A binder for this site on RsmD, a 16S rRNA methyltransferase from Chloroflexota, faced a mixed chemical problem. Positively charged lysines and arginines lay among nonpolar side chains, and covering a charge without pairing it generally costs energy. All structures and binding effects described here were computed, and none was measured.

Target sequence: MEIGMLKVEPMRVIAGESKGQHIGSLKRLGARPTTQRVRSSLFAILEAVGLDGKRVVDLYAGTGTLGIEALSRGAIWADFVEASPKRCALLRQSLNTLGYSARSKVYCMKVERALKSLDKSYDFVLMDPPYTLGPIHHVLEKVGDLAKKGALVAAGHSKHHPLEARYEGIELVREHKYGDTVCSIYREGRDI

Starting minibinder: MTEKEKRIAIKIYRMQLSQLKEDIEMSLGFIAKDPNDEDNYEELAALLKFRKRIQKKLIKVLKQ

Folding the sequences together gives this model.
């Protein structure tokens, strides 16, 4: 969360081929990157499943910290969904600087639109929606439409706004709490 | 602004305008598929507003 000071933790890649490199503009205009602690915990879990050769989508991408971290750790492709044209421009600059333009695409649209237009092709669906959005239950009810069979869906949220254990096509398998932030991880698993 | 900085800025703004052209084309495609979805027009409006802002920045740099 950003509190008027424009102080944001350095937006750097935590691990992988781009470890230590800057991710986009620091302390820009209402964008809040996922904290380093949350990213470390999430990616320890995703790496245990295996990121090499995997396709990822970063919904509510913002500065793209989740998708960029996935690319750095071996994902072969990352799509980014971001509704603000300004943040999309900054994200594309970051991807270009990091050498990821050929392994990524930025969709400048609302997540709800992306849910209708992107294919069921991702091994990991990542999201850390801004706290100013209302409940994201409607997104989680549809996100299985992007996920391959057995895929993981990771959603950051406030502990004061708990998510359901089950949404259409996904079931909660793990939660990690860091202060007031929770990272809930679901697995895609439709019967038959 | 130095001449080098001016050339870099022009390159960046032109690249952004090229990418925005693609974004706008995609947005128009969604409107064509579902012309009654009013949220699509908000997204297009945001893209057009940002394009105008970048166009103004580019013109300002070209004039020095």
């Amino acid at each position: 969360m950003e509190i008027g000071m424009l102080k944001v933790e350095p937006m750097r890649v935590i691990a992988g081929e781009s470890k230590g490199q800057h991710i986009g503009s620091l302390k820009r205009l209402g964008a809040r990157p996922t904290t380093q602690r949350v990213r470390s915990s999430l990616f320890a879990i995703l790496e245990a499943v295996g990121l090499d050769g995997k396709r990822v989508v970063d919904l509510y991408a913002g500065t793209g910290t989740l998708g960029i971290e996935a690319l750095s750790r071996g994902a072969i492709w990352a799509d980014f969904v971001e509704a603000s044209p300004k943040r999309c421009a900054l994200l594309r600059q970051s991807l270009n600087t990091l050498g990821y333009s050929a392994r990524s695409k930025v969709y400048c649209m609302k997540v709800e639109r992306a849910l209708k237009s992107l294919d069921k092709s991702y091994d990991f669906v990542l999201m850390d929606p801004p706290y100013t959005l209302g409940p994201i239950h409607h997104v989680l009810e549809k996100v299985g439409d992007l996920a391959k069979k057995g895929a993981l869906v990771a959603a950051g949220h406030s502990k004061h706004h708990p998510l359901e254990a089950r949404y259409e096509g996904i079931e909660l398998v793990r939660e990690h709490k860091y202060g007031d932030t929770v990272c809930s991880i679901y697995r895609e698993g439709r019967d038959i | 602004m130095t001449e080098k900085e001016k050339r870099i800025a022009i390159k960046i703004y032109r690249m952004q305008l090229s990418q925005l052209k693609e974004d706008i084309e995609m947005s128009l495609g969604f409107i064509a598929k579902d012309p009654n979805d009013e949220d699509n027009y908000e997204e297009l409006a945001a893209l057009l507003k940002f394009r105008k802002r970048i166009q103004k920045k580019l013109i300002k740099v070209l004039k020095q």

The binder presented two helices joined by a loop. Each mutant was made from, and compared with, the best design so far, called the parent. All edits were in the binder; residues numbered above 64 belong to the target, and other target residues are identified as such.

## Mutant 1: E43I

Glu43, on the second helix, lay against the target's Met109 and Lys110, hydrogen-bonded to the Lys110 backbone and formed a salt bridge with Arg113. For the E43I mutant, predicted affinity declined sharply. No reliable binding arrangement emerged. Isoleucine can make neither polar interaction, and this design probably depended on them.

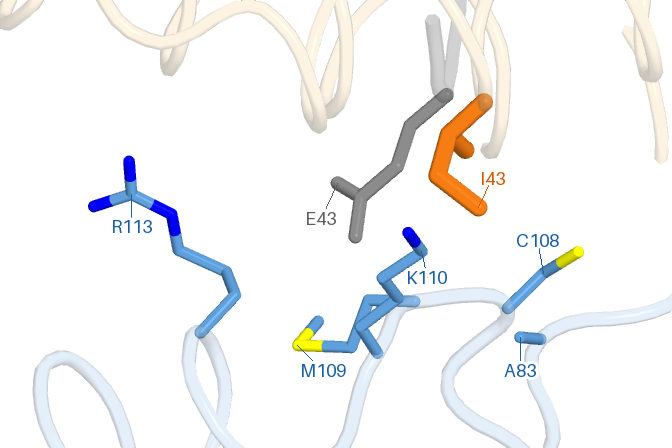
E43I near the target's Met109, Lys110 and Arg113, with the old side chain gray, the new one orange and target residues blue. Dashes in these pictures mark polar contacts in a single prediction; a bond that most other predictions lack is treated as absent in the text.

## Mutant 2: Q16F+L47I

Gln16, on the first helix, rested on Ala89, and Leu47, on the second, on Pro85. The Q16F+L47I change hurt predicted binding. Phe16 still met Ala89, but Ile47 only grazed Pro85 and Cys108, and several neighboring contacts disappeared. Isoleucine's early branching may have spoiled the fit, though the edits were not separated.

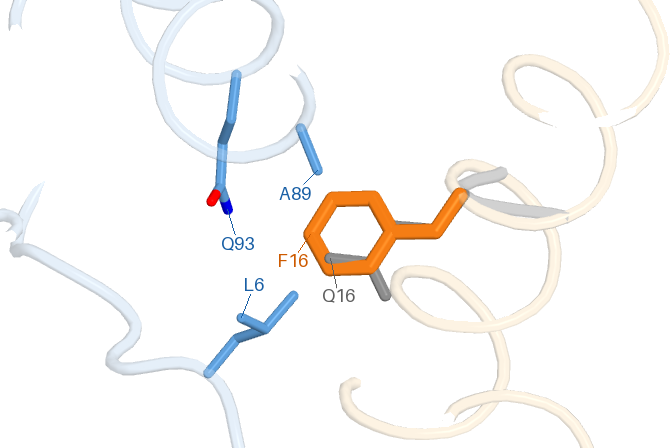
Q16F near the target's Ala89 and Gln93, with the old binder laid onto the new pose.

## Mutant 3: Q19D+R53K

Gln19 lay against Arg92, while Arg53 had no lasting partner. Computed binding strength for Q19D+R53K seemed higher than for the parent, and both edits were carried forward. Asp19 stayed against Arg92, and Lys53 remained unengaged. A negative charge beside arginine plausibly helped, although no salt bridge appeared and neither edit was tested alone.

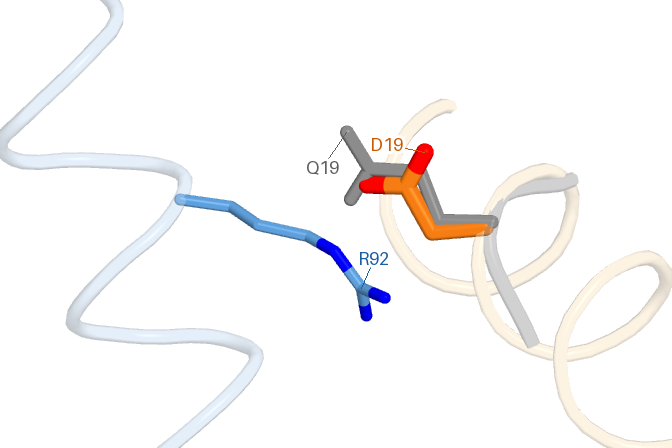
Q19D beside the target's Arg92.

## Mutant 4: Q16N+F30L+A46V

Gln16 touched Ala89, Phe30 spanned Met109, Arg113 and Ser117, and Ala46 touched Pro85. The Q16N+F30L+A46V mutant was predicted to bind less strongly than the parent. Val46 kept Pro85, but Asn16 scarcely reached Ala89 and Leu30 retained only Met109. The smaller side chains at 16 and 30 probably covered too little surface.

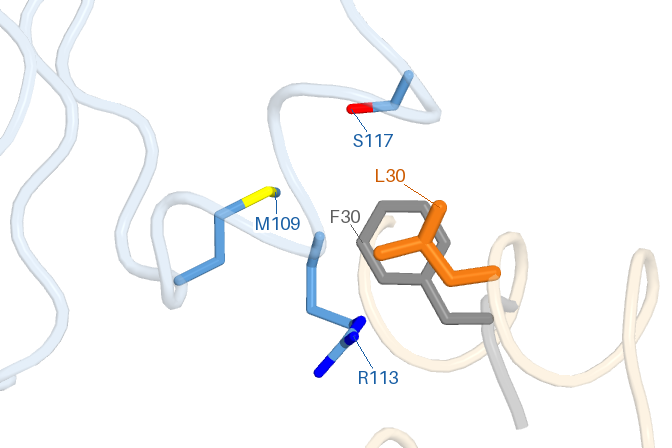
F30L beside the target's Met109, Arg113 and Ser117.

## Mutant 5: A46K

Ala46 offered only a methyl group to Pro85. For A46K, modelled affinity improved, and this mutant became the parent. Lys46 also lay on Pro85, while the binder shifted and its Glu43 traded packing against Met109 for Lys110. The shift may have mattered, but the contacts gave no clear explanation; the binder's Lys53 even approached the like-charged Lys86.

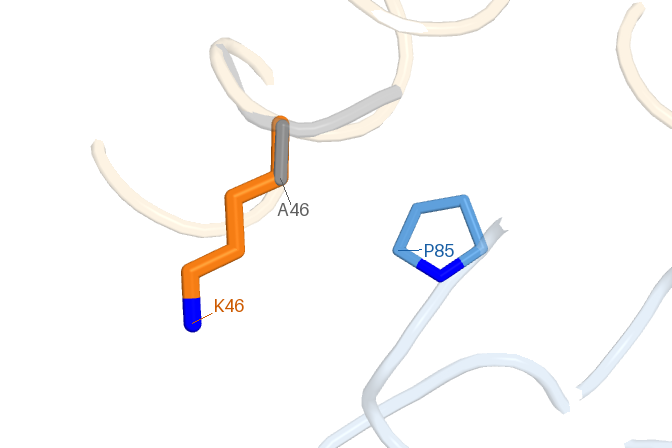
A46K beside the target's Pro85.

## Mutant 6: D23A+L47M+F50K

Asp23 formed a salt bridge with Arg92 and touched Cys108, Leu47 met Pro85, and Phe50 covered Pro85, Lys86 and Ala89. The D23A+L47M+F50K change severely hurt predicted binding. The binder could not be placed with confidence. Removing a charge pair and introducing lysine near Lys86 were both plausible causes.

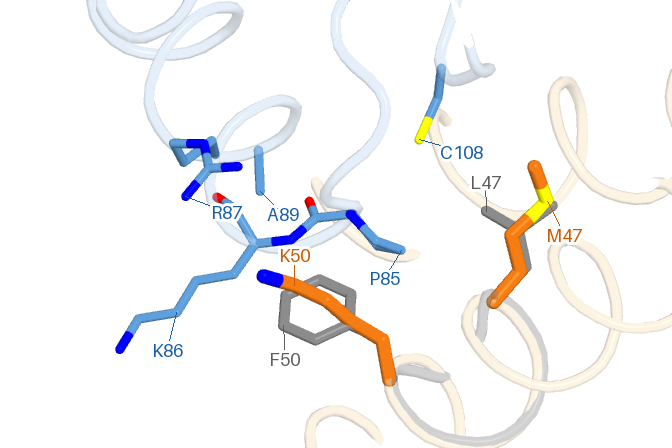
F50K and L47M, laid onto the parent's pose, near the target's Pro85, Lys86 and Ala89.

## Mutant 7: E43D+K46W+F50E

Glu43 lay against Lys110, Lys46 against Pro85, and Phe50 across Pro85, Lys86 and Ala89. Predicted binding strength for E43D+K46W+F50E was far lower than for the parent. Again the complex had no dependable geometry. Glutamate probably suited Phe50's largely nonpolar patch poorly, though the shorter Asp43 or bulky Trp46 could also have contributed.

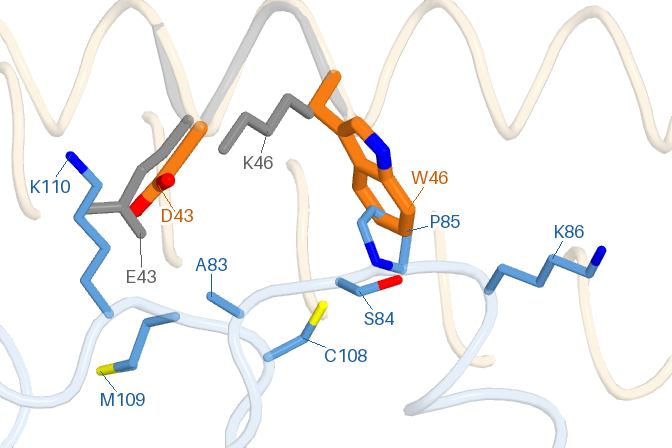
E43D and K46W, laid onto the parent's pose, near the target's Pro85, Met109 and Lys110.

## Mutant 8: Q16F+D34E

Gln16 touched Ala89, whereas Asp34, in the loop, had no steady partner. The Q16F+D34E mutant was predicted to bind much less strongly than the parent. Its position on the target was uncertain, and the parent's contacts did not explain so large a loss.

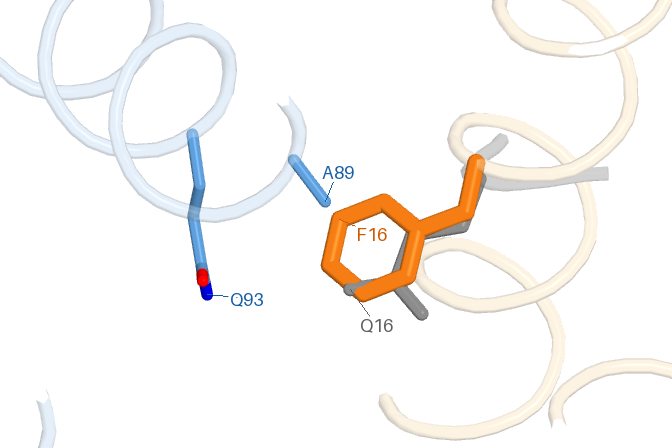
Q16F near the target's Ala89 and Gln93.

## Mutant 9: I12S+E43Q+F50I

Ile12 brushed Gln93, Glu43 rested on Lys110, and Phe50 covered Pro85, Lys86 and Ala89. For I12S+E43Q+F50I, computed affinity declined steeply. The binder shifted, Ser12 found no partner, and Ile50 missed Ala89. Gln43 hydrogen-bonded to the backbone of Ala83 and Cys108, which apparently could not offset the reduced nonpolar coverage or the lost charge.

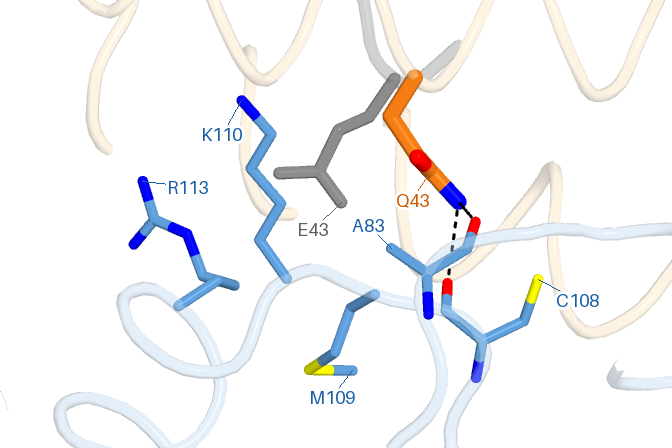
E43Q near the target's Ala83, Cys108 and Lys110.

## Mutant 10: Q16F+N40D+E43I

Gln16 touched Ala89, Asn40 hydrogen-bonded to Arg113, and Glu43 lay against Lys110. The Q16F+N40D+E43I change helped predicted binding, and all three edits were kept. Phe16 rested on Ala89, Ile43 fitted against Ala83 and Lys110, and Asp40 formed a salt bridge with Arg113. As the binder shifted, its Asp34 also paired with Arg113, and its Asp37 with Lys116.

E43I alone had been very damaging in the starting design. With other acids now serving Arg113, position 43 may have been free to turn nonpolar, although no single edit could be credited.

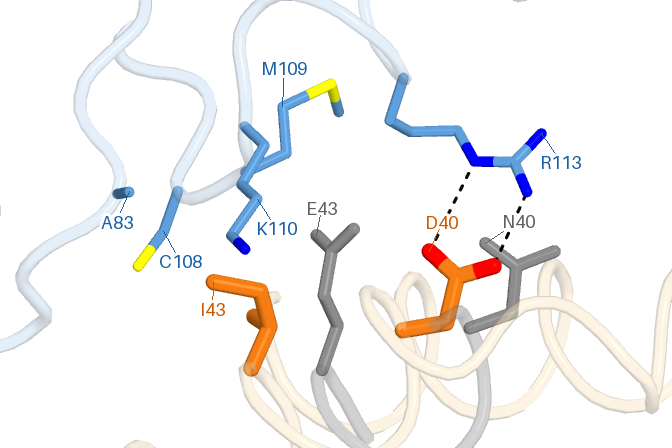
E43I and N40D near the target's Ala83, Lys110 and Arg113.

## Mutant 11: F16Y+F50M+K53N

Phe16 touched Ala89, Phe50 covered Pro85, Lys86 and Ala89, and Lys53 had no stable contact. Modelled binding strength for F16Y+F50M+K53N seemed lower than for the parent. Tyr16 added a hydrogen bond to Gln93, Met50 exchanged Ala89 for the target's Ile3, and Asn53 stayed unengaged. Losing the ring at 50 may have outweighed the new bond.

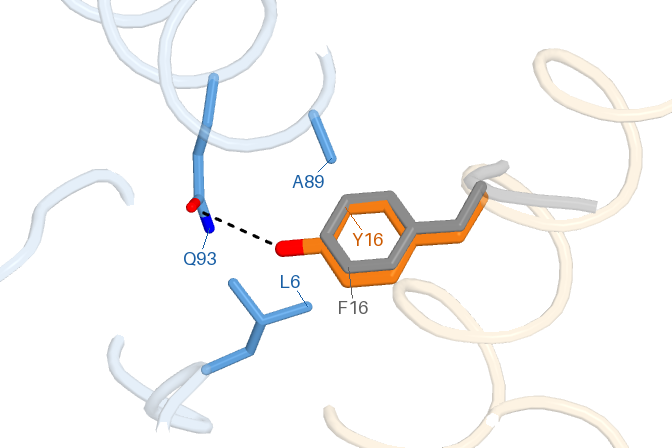
F16Y near the target's Ala89 and Gln93.

## Mutant 12: D23L+L47S

Asp23 paired with Arg92 and touched Cys108, while Leu47 lay on Pro85. The D23L+L47S mutant was predicted to bind far less strongly than the parent. Leu23 met Cys88 and Arg92, Ser47 still touched Pro85, and the binder moved, pulling Phe50 off Ala89 and Asp34 off Arg113. Nonpolar contact probably could not replace the salt bridge at 23, and serine offered Pro85 little surface.

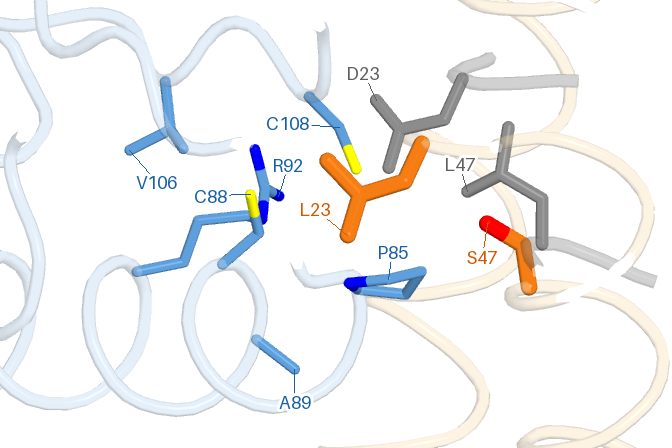
D23L and L47S near the target's Pro85, Cys88 and Arg92.

## Mutant 13: K46A

Lys46 rested on Pro85. For K46A, predicted affinity held steady, and the parent was retained. Alanine made the same contact, suggesting that lysine's earlier advantage depended on the surrounding design.

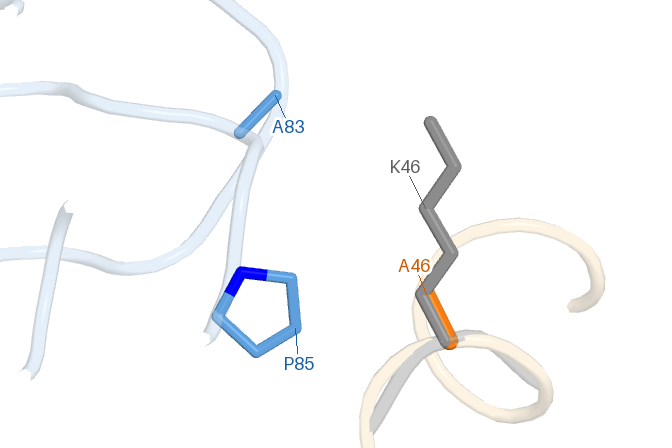
K46A near the target's Ala83 and Pro85.

## Mutant 14: K53Q

Lys53 had no persistent contact with the target. The K53Q change was neutral for predicted binding and was not kept. Gln53 was equally unengaged, so this position probably contributed little, even though the binder's Phe50 gained a contact with the target's Ile3.

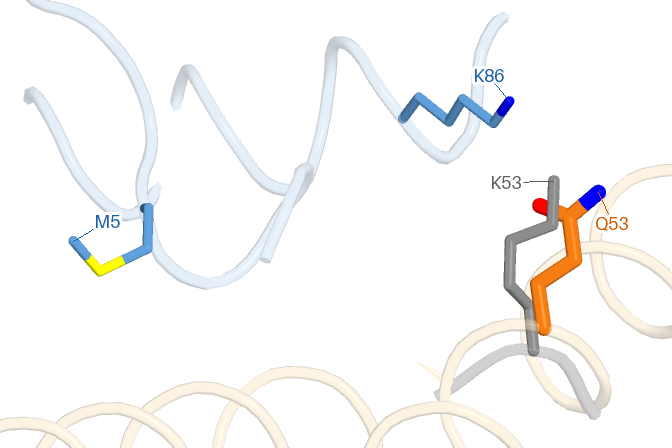
K53Q near the target's Met5 and Lys86.

## Mutant 15: D34E+N36G

In the loop, Asp34 paired with Arg113, and Asn36 had no steady partner. Computed binding strength for D34E+N36G seemed level with the parent, which stayed in place. The binder shifted, Glu34 reached both Arg113 and Lys116, and Gly36 remained unengaged. The extra salt bridge perhaps added little because Asp37 had already paired with Lys116.

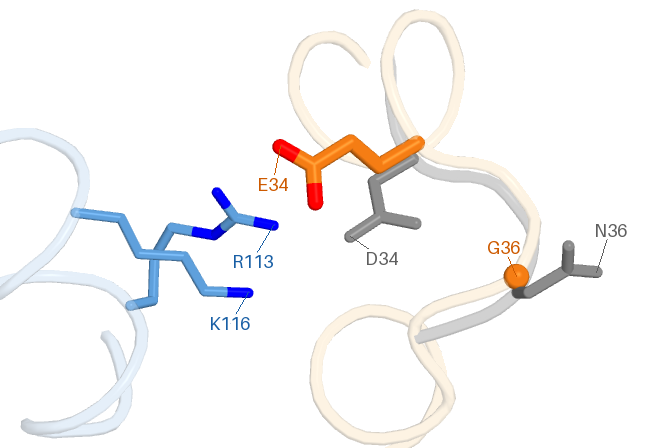
D34E and N36G near the target's Arg113 and Lys116.

## The final design

The best design was mutant 10, carrying Q16F+Q19D+N40D+E43I+A46K+R53K. It was predicted to bind far better than the starting design, with a confidently modelled interface.

Final sequence: MTEKEKRIAIKIYRMFLSDLKEDIEMSLGFIAKDPNDEDDYEILAKLLKFRKKIQKKLIKVLKQ

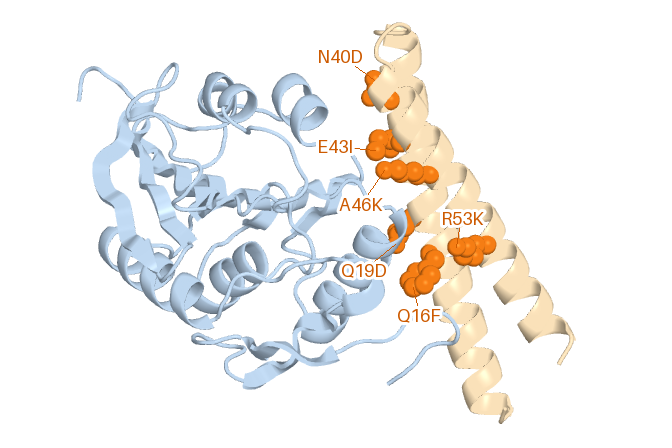
The final complex, with the target pale blue, the binder pale orange and side chains that differ from the start as orange spheres.

The predictions favored acids facing the target's positive charges: Asp19 and Asp23 at Arg92, Asp34, Asp37 and Asp40 around Arg113 and Lys116, and Asp39 and Glu42 at Lys110. They also favored substantial nonpolar side chains, with Phe30 across Met109, Arg113 and Ser117, Leu47 on Pro85, and Phe50 over Pro85, Lys86 and Ala89. Phe16 and Ile43 were favored only when introduced together with Asp40, while positions 46 and 53 tolerated the single substitutions tried in the final design.

The predictions argued against removing the acid at 43 without other support for Arg113. Every mutant that replaced Asp23, Phe30, Leu47 or Phe50 also fared worse, so these seemed best left intact, although each was changed only alongside other edits.